User: A methionine sits on a helix of this 2Fe-2S ferredoxin-type domain from an unclassified Hyphomicrobium, between an arginine and a tyrosine. How does this minibinder meet it?
Target: MKIHIYLADGSHFQREAIAGLRLLDLLRMYGFPVKAECGGACVCGTCHIRIPERWQHVLPPPTDEELAKLDDIPTADEASRLACQIETTNEMDGLEFEIQPDSLVQTYWVAG
Starting binder: GRVSAKTVDAVMEIMRLSDEGEVNAENFEEIIEEYDLDDERAYQALLIVIKDRLEIMKERGDEDDPNFEFFKEILKNQ

In silico complex, binder last:
């Protein structure tokens, strides 16, 4: 299946996926510089994506834990999900989503 | 099933070697063995990423990169 990954600057990437991949793991395998501060174990809220309304019907409903984490993200809205909470299915062929800027690795201050 | 975290780590290591121009049969096989990539779904996840990297390399005109031929041979054995 094919997925479409967007960055906030409008950059577009088309990538192949198989069913059974978390979107977070897919992003990491393709080298997108996403934060994964909890080691991909994943409820740390650092993998914020936005998914268009037209794709919402193929997504699993967010758990209460996911909703609580999203509620802590100031920029999150009704289109927001955590990439670690979405496992790909064959119904997601053509899926589109945008990686939010707060999920990309920023330069951290090295100690000192 | 779900693709495992160690499969993800193996794929990331292979792609890191590719970005450095250092992937070859020896270190590829070492990674497959070290991360214990013995299930079909894990190997399928690796192959889709390799396939995508090949298409990117073709679009950029990087077909003379040694990694290009190595990855082509990996896919050919499917």
């Amino acid at each position: 299946m094919k997925i479409h990954i967007y960055l906030a600057d409008g950059s577009h990437f088309q990538r192949e996926a198989i069913a059974g991949l978390r979107l977070l793991d897919l992003l990491r395998m393709y080298g997108f510089p996403v934060k994964a501060e909890c080691g991909g174990a994943c409820v740390c809220g650092t993998c914020h994506i936005r998914i268009p309304e037209r794709w919402q019907h193929v997504l699993p409903p967010p758990t209460d834990e996911e909703l609580a984490k999203l509620d802590d993200i100031p920029t999150a809205d009704e289109a927001s999900r955590l990439a670690c909470q979405i496992e790909t299915t064959n119904e997601m062929d053509g899926l589109e989503f945008e990686i939010q800027p707060d999920s990309l690795v920023q330069t951290y201050w090295v100690a000192g | 099933g779900r693709v495992s975290a160690k499969t993800v780590d193996a794929v990331m290591e292979i792609m890191r070697l590719s970005d450095e121009g250092e992937v070859n049969a020896e270190n590829f096989e070492e990674i497959i063995e070290e991360y214990d990539l013995d299930d079909e779904r894990a190997y399928q996840a690796l192959l889709i990423v390799i396939k995508d990297r090949l298409e990117i390399m073709k679009e950029r005109g990087d077909e003379d990169d040694p990694n290009f031929e190595f990855f082509k041979e990996i896919l050919k054995n499917q």

Expert: The binder's first and third helices lie against that residue, the target's Met29, and its neighbours. The third also reaches the target's strand at Arg15 and Glu16, while the binder's N-terminal loop meets Gly20. All structures and binding outcomes here are computed, not measured. Mutated residues are always the binder's, their partners the target's, and each variant is compared with the parent, the best design so far.

User: What does V8W do, given that Val8 rests against the target's Asp25 and Met29?

Expert: It is predicted to be severely damaging. No reliable complex emerges, probably because tryptophan is too bulky to fit between the helices.

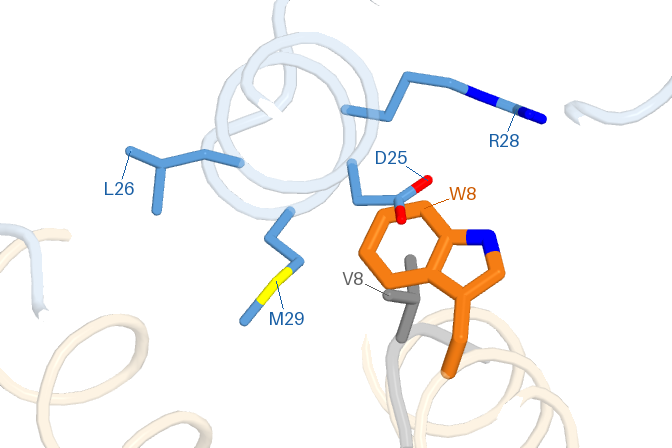
V8W near the target's Asp25, Arg28 and Met29, with the old side chain gray, the new one orange and target residues blue. Only one of the repeated predictions is pictured each time, with dashes for its possible hydrogen bonds; the description keeps to bonds found in a majority of the models.

User: And F71Y? Phe71, in the fourth helix, has no consistent target contact.

Expert: This variant is predicted to bind better and becomes the parent. Tyr71 makes no lasting contact either. Elsewhere, the binder's Asp9 gains a salt bridge with Arg28 and its Met12 reaches Met29, while its Arg2 leaves Arg22 and its Val49 leaves Tyr30. Any benefit seems indirect.

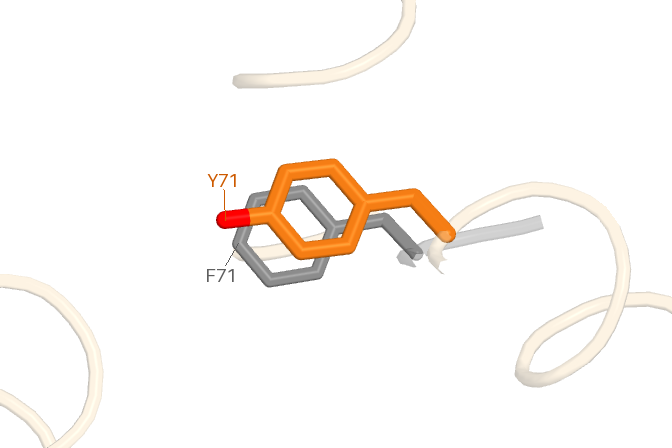
F71Y, with no target residue close enough to show.

User: What about M12Y with I56F? Met12 lies against the target's Arg28 and Met29, and Ile56 against its terminal Gly112.

Expert: The pair is predicted to bind much worse. Tyr12 only grazes Arg28 and loses Met29, although Phe56 keeps Gly112 and the binder's Ile48 and Val49 gain contacts with Tyr30. A rigid ring may fit poorly where flexible methionine lay, but neither mutation is isolated.

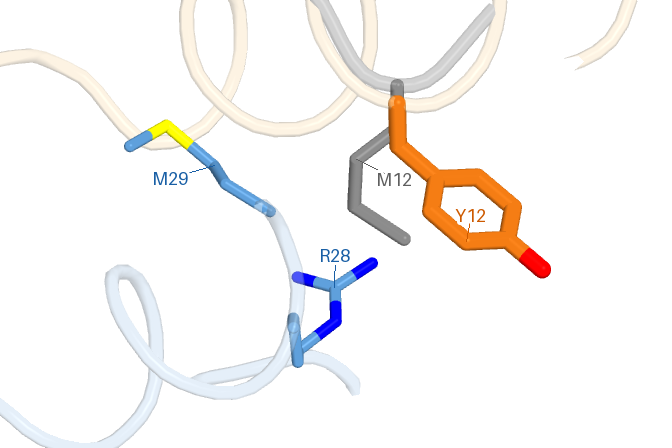
M12Y beside the target's Arg28 and Met29.

User: Suppose M12F comes with Q44H and A45G. Besides Met12's contacts, Gln44 and Ala45 brush the target's Ile18, and Ala45 also Met29.

Expert: Together they are predicted to be highly damaging, leaving the binder's placement uncertain. A ring at 12 is again a suspect, though glycine could also loosen the third helix.

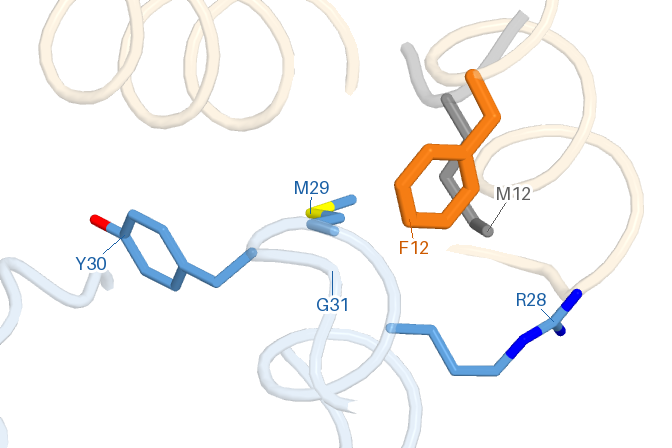
M12F near the target's Arg28, Met29 and Tyr30.

User: How does I56L fare alone, at the contact with Gly112?

Expert: It is predicted to be tolerated, with little change, so the parent stays. Leu56 only skims Gly112, suggesting that close packing there matters little.

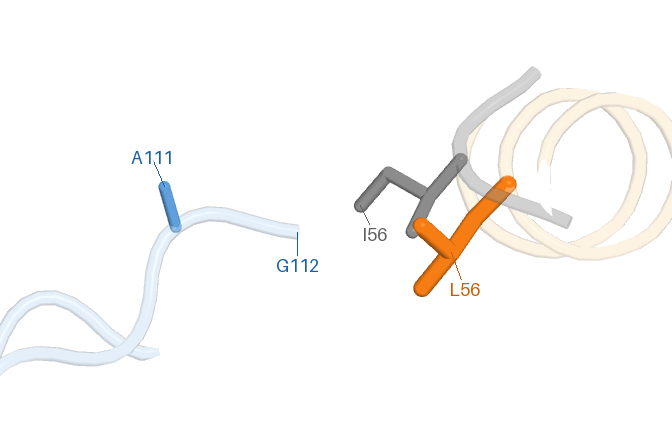
I56L beside the target's Ala111 and Gly112.

User: What of R2K, I56E and R60E? Arg2 touches the target's Glu87 and sits near the like-charged Arg22, Ile56 meets Gly112, and Arg60 has no regular partner.

Expert: Much worse binding is predicted. Lys2 only brushes Gly20 and Glu87, and neither glutamate finds a partner. Lost packing or the added negative charge could be responsible.

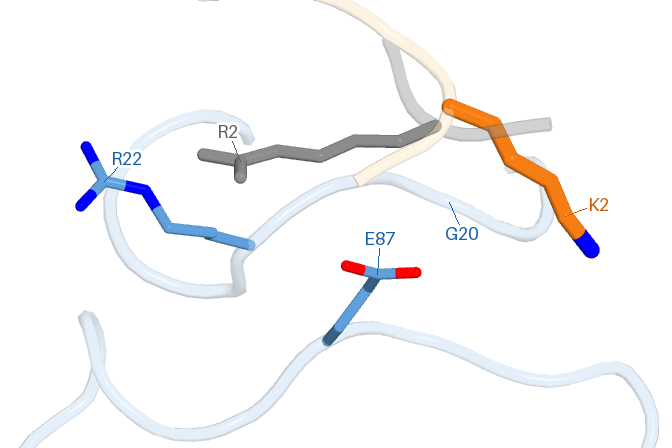
R2K near the target's Gly20, Arg22 and Glu87.

User: And M12L with K51L? Met12 touches Arg28 and Met29, while Lys51 forms a salt bridge with the target's Glu16.

Expert: This variant is predicted to bind worse. Leu12 keeps both partners, but Leu51 hardly reaches Glu16 and cannot pair with its charge. The missing salt bridge is the likelier cause.

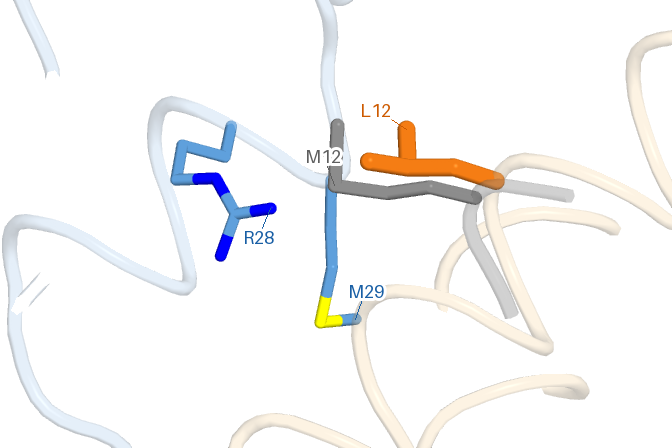
M12L beside the target's Arg28 and Met29.

User: What happens with D9S, D52P and R60T? Asp9 pairs with the target's Arg28, Asp52 pairs with Arg15 and leans on Tyr30, and Arg60 has no stable contact.

Expert: The combination is predicted to be very damaging, and no dependable pose results. Both acidic partners of those arginines disappear, and proline probably disrupts the third helix.

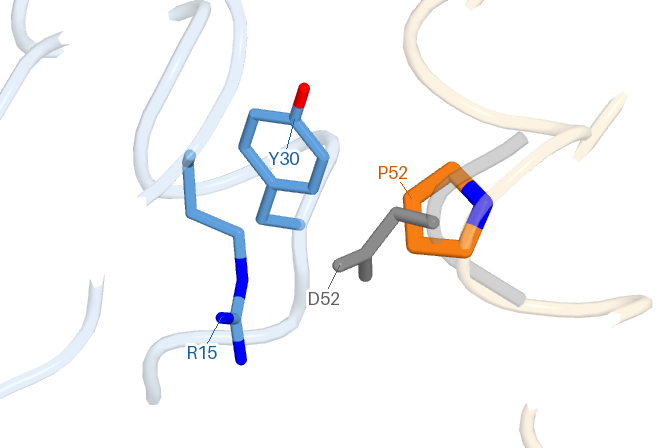
D52P near the target's Arg15 and Tyr30.

User: How about V3I, A5S and I48L? Val3 makes a backbone hydrogen bond with the target's Gly20 and touches Leu21, Ala5 has no steady partner, and Ile48 covers Glu16, Ala17 and Met29.

Expert: These are predicted to be advantageous, and all three carry forward. Ile3 keeps the backbone bond and Leu21 and adds Ile18, which Leu48 also reaches. Ser5 hydrogen-bonds to Arg22 and Asp25. Fuller nonpolar packing and a hydroxyl beside charged residues may both help, though their shares are unknown.

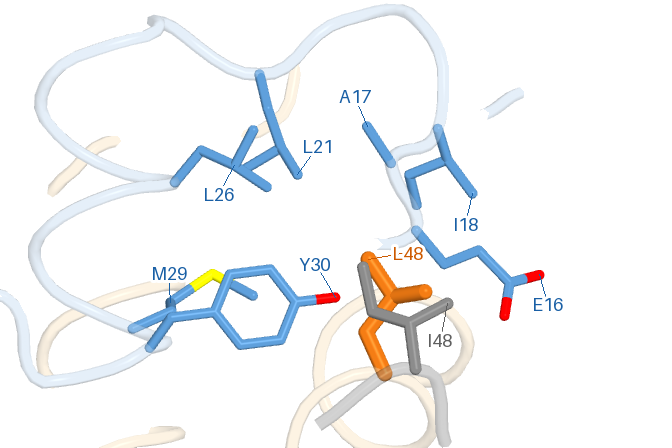
I48L among the target's Glu16, Ala17, Ile18 and Met29.

User: From that parent, what do I3F and L48V do? Both old residues touch the target's Ile18, with Ile3 also on Gly20 and Leu21, and Leu48 on Glu16, Ala17 and Met29.

Expert: They are predicted to be tolerated, without gain, and are not kept. Phe3 preserves the loop contacts, while shorter Val48 loses Met29. The binder's Ser5 loses Asp25, but its Val49 gains Tyr30 and its Asp52 gains contacts with Arg15 and Glu16's backbone. These shifts may cancel.

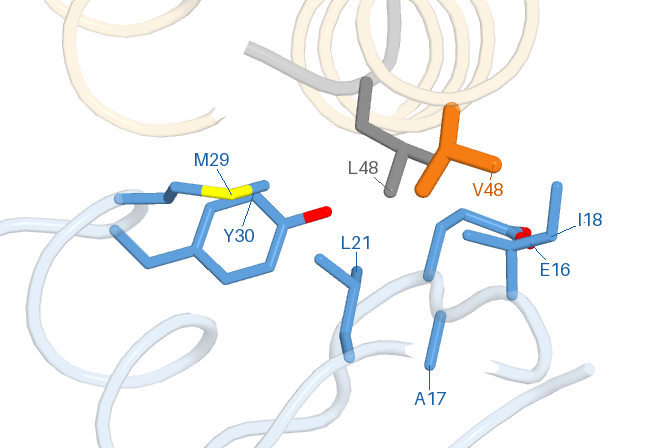
L48V near the target's Glu16, Ala17, Ile18 and Met29.

User: And I3L alone, where Ile3 meets Ile18, Gly20 and Leu21?

Expert: It is predicted to bind worse. Leu3 holds the backbone bond and Leu21 but misses Ile18, while the binder's Ser5 loses Asp25 and its Leu48 loses Met29. Side-chain shape seems to matter, since leucine and isoleucine are the same size.

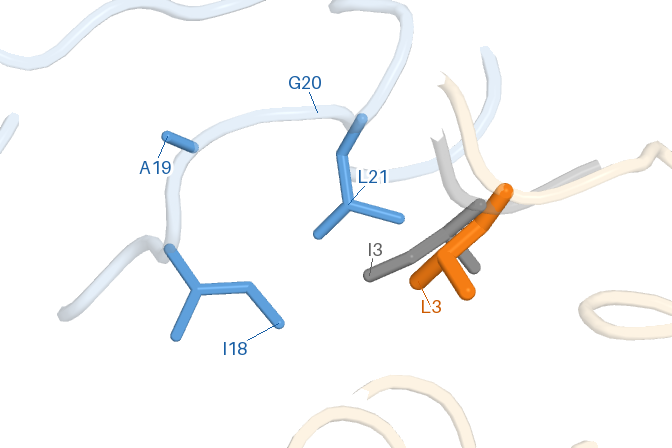
I3L beside the target's Ile18, Gly20 and Leu21.

User: What about S5W, V8Y and K51R? Ser5 bonds to the target's Arg22 and Asp25, Val8 touches Asp25 and Met29, and Lys51 pairs with Glu16.

Expert: The set is predicted to be strongly damaging, with no trustworthy binding arrangement. Crowding by the two rings is plausible and would agree with V8W. Arg51's own effect cannot be separated.

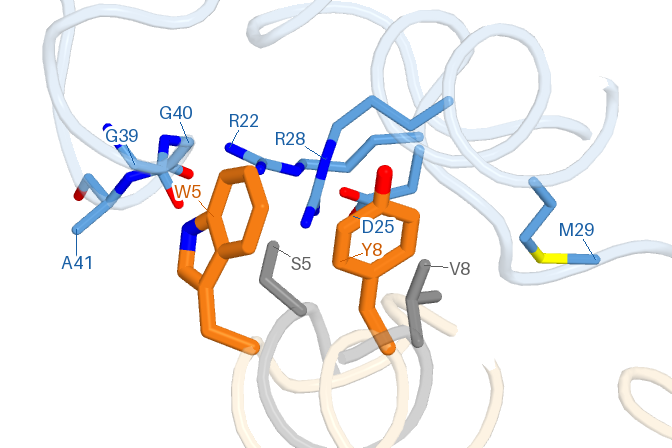
S5W and V8Y, laid onto the parent's pose, near the target's Arg22, Asp25, Arg28 and Met29.

User: And D9G with A45E? Asp9 pairs with the target's Arg28, and Ala45 lightly contacts Ile18 and Met29.

Expert: This variant is predicted to bind far worse and cannot be placed reliably. Glycine removes the charge pair and may weaken the helix, while glutamate probably forces a charge into a nonpolar patch.

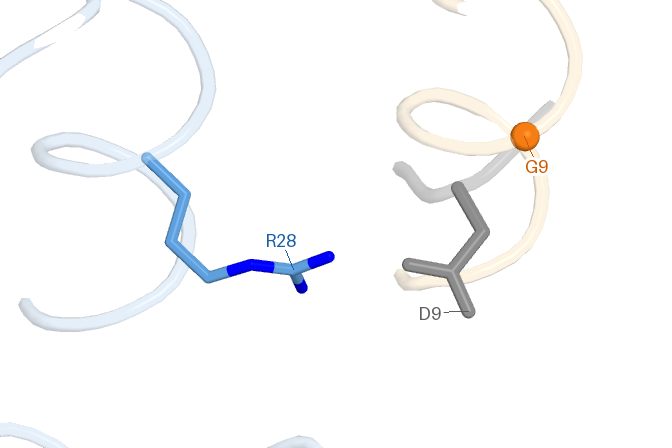
D9G, laid onto the parent's pose, near the target's Arg28.

User: What do S5I and V49I change? Ser5 bonds to Arg22 and Asp25, and Val49 rests on the target's Met29.

Expert: Predicted binding is about the same, so the parent remains. Ile5 trades the hydrogen bonds for packing against Arg22, and Ile49 adds Tyr30. The binder's Leu48 shifts from Met29 to Tyr30, and its Ile3 presses closer to Gly20. New packing may offset the lost bonds.

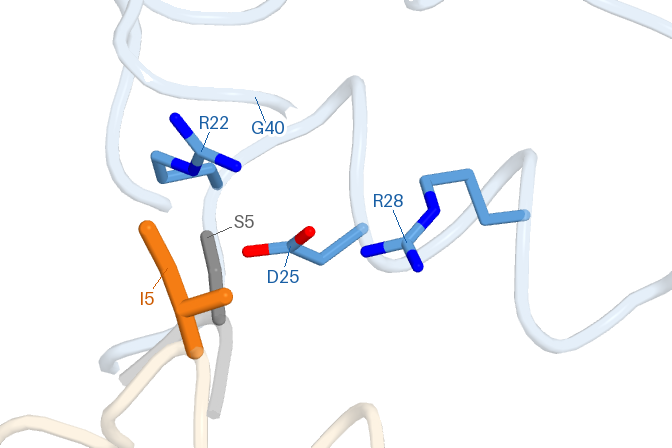
S5I near the target's Arg22, Asp25 and Arg28.

User: How does M12L do with A45V? In this parent, Met12 lies against the target's Arg28, and Ala45 grazes Ile18 and Met29.

Expert: The pair is predicted to be advantageous and becomes the parent. Leu12 and Val45 both settle against Met29, while the binder's Val8 gains Arg28 and its Ile3 fits more closely against Gly20. Surrounding the methionine with compact nonpolar groups probably helps, though neither mutation earns the credit alone. The result also strengthens the earlier suspicion of K51L.

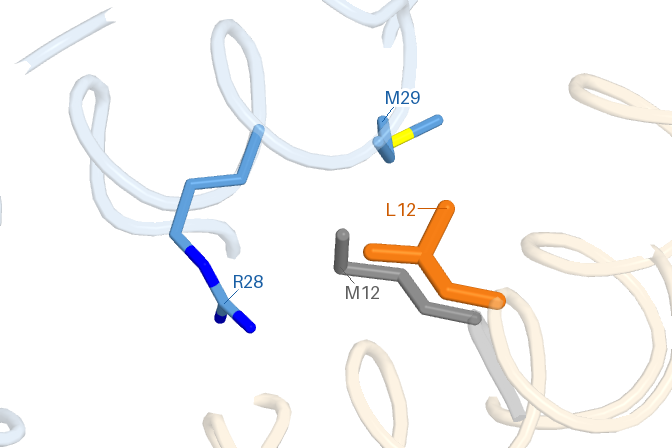
M12L near the target's Arg28 and Met29.

User: And R41H, where Arg41 hydrogen-bonds to the backbone of the target's Ala19?

Expert: It is predicted to be tolerated, with no real change, and is not kept. His41 loses the bond and just brushes Ile18, so that bond appears dispensable.

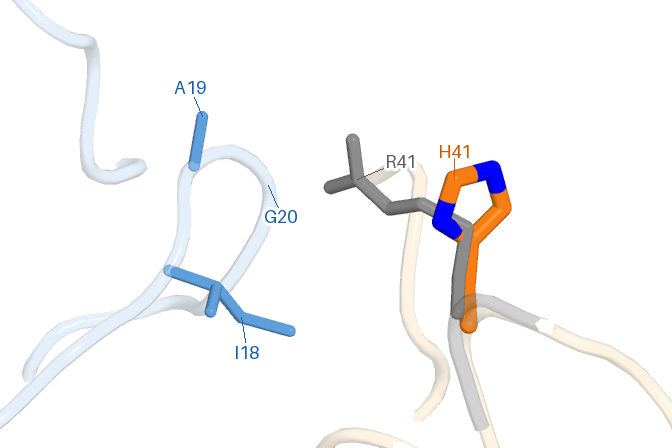
R41H near the target's Ile18, Ala19 and Gly20.

User: Which design is best overall?

Expert: The one carrying V3I, A5S, M12L, A45V, I48L and F71Y. It has a confidently modelled interface and is predicted to bind far better than the start.
Final binder: GRISSKTVDAVLEIMRLSDEGEVNAENFEEIIEEYDLDDERAYQVLLLVIKDRLEIMKERGDEDDPNFEFYKEILKNQ

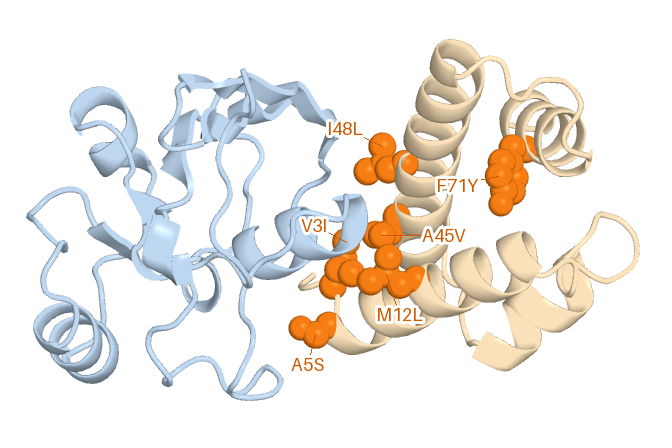
The final complex, target pale blue and binder pale orange, with side chains that differ from the start as orange spheres.

User: What does this target want from a binder?

Expert: The predictions favor compact nonpolar side chains around the target's Met29, supplied by the binder's Val8, Leu12, Val45, Leu48 and Val49. They favor isoleucine over leucine at binder position 3, covering Ile18 and Leu21 while its backbone bonds to Gly20. Around this core, they favor keeping the binder's Asp9, Lys51 and Asp52 opposite the target's Arg28, Glu16 and Arg15, although those charges change only alongside other mutations. Ser5 suits the target's Arg22 and Asp25 but appears replaceable, as does Arg41, and Tyr71 seems to help indirectly.

The clearest thing to avoid is a large ring at binder position 8. Combined mutations also argue against rings at 12, a charge at 45, and glycine or proline within the contacting helices.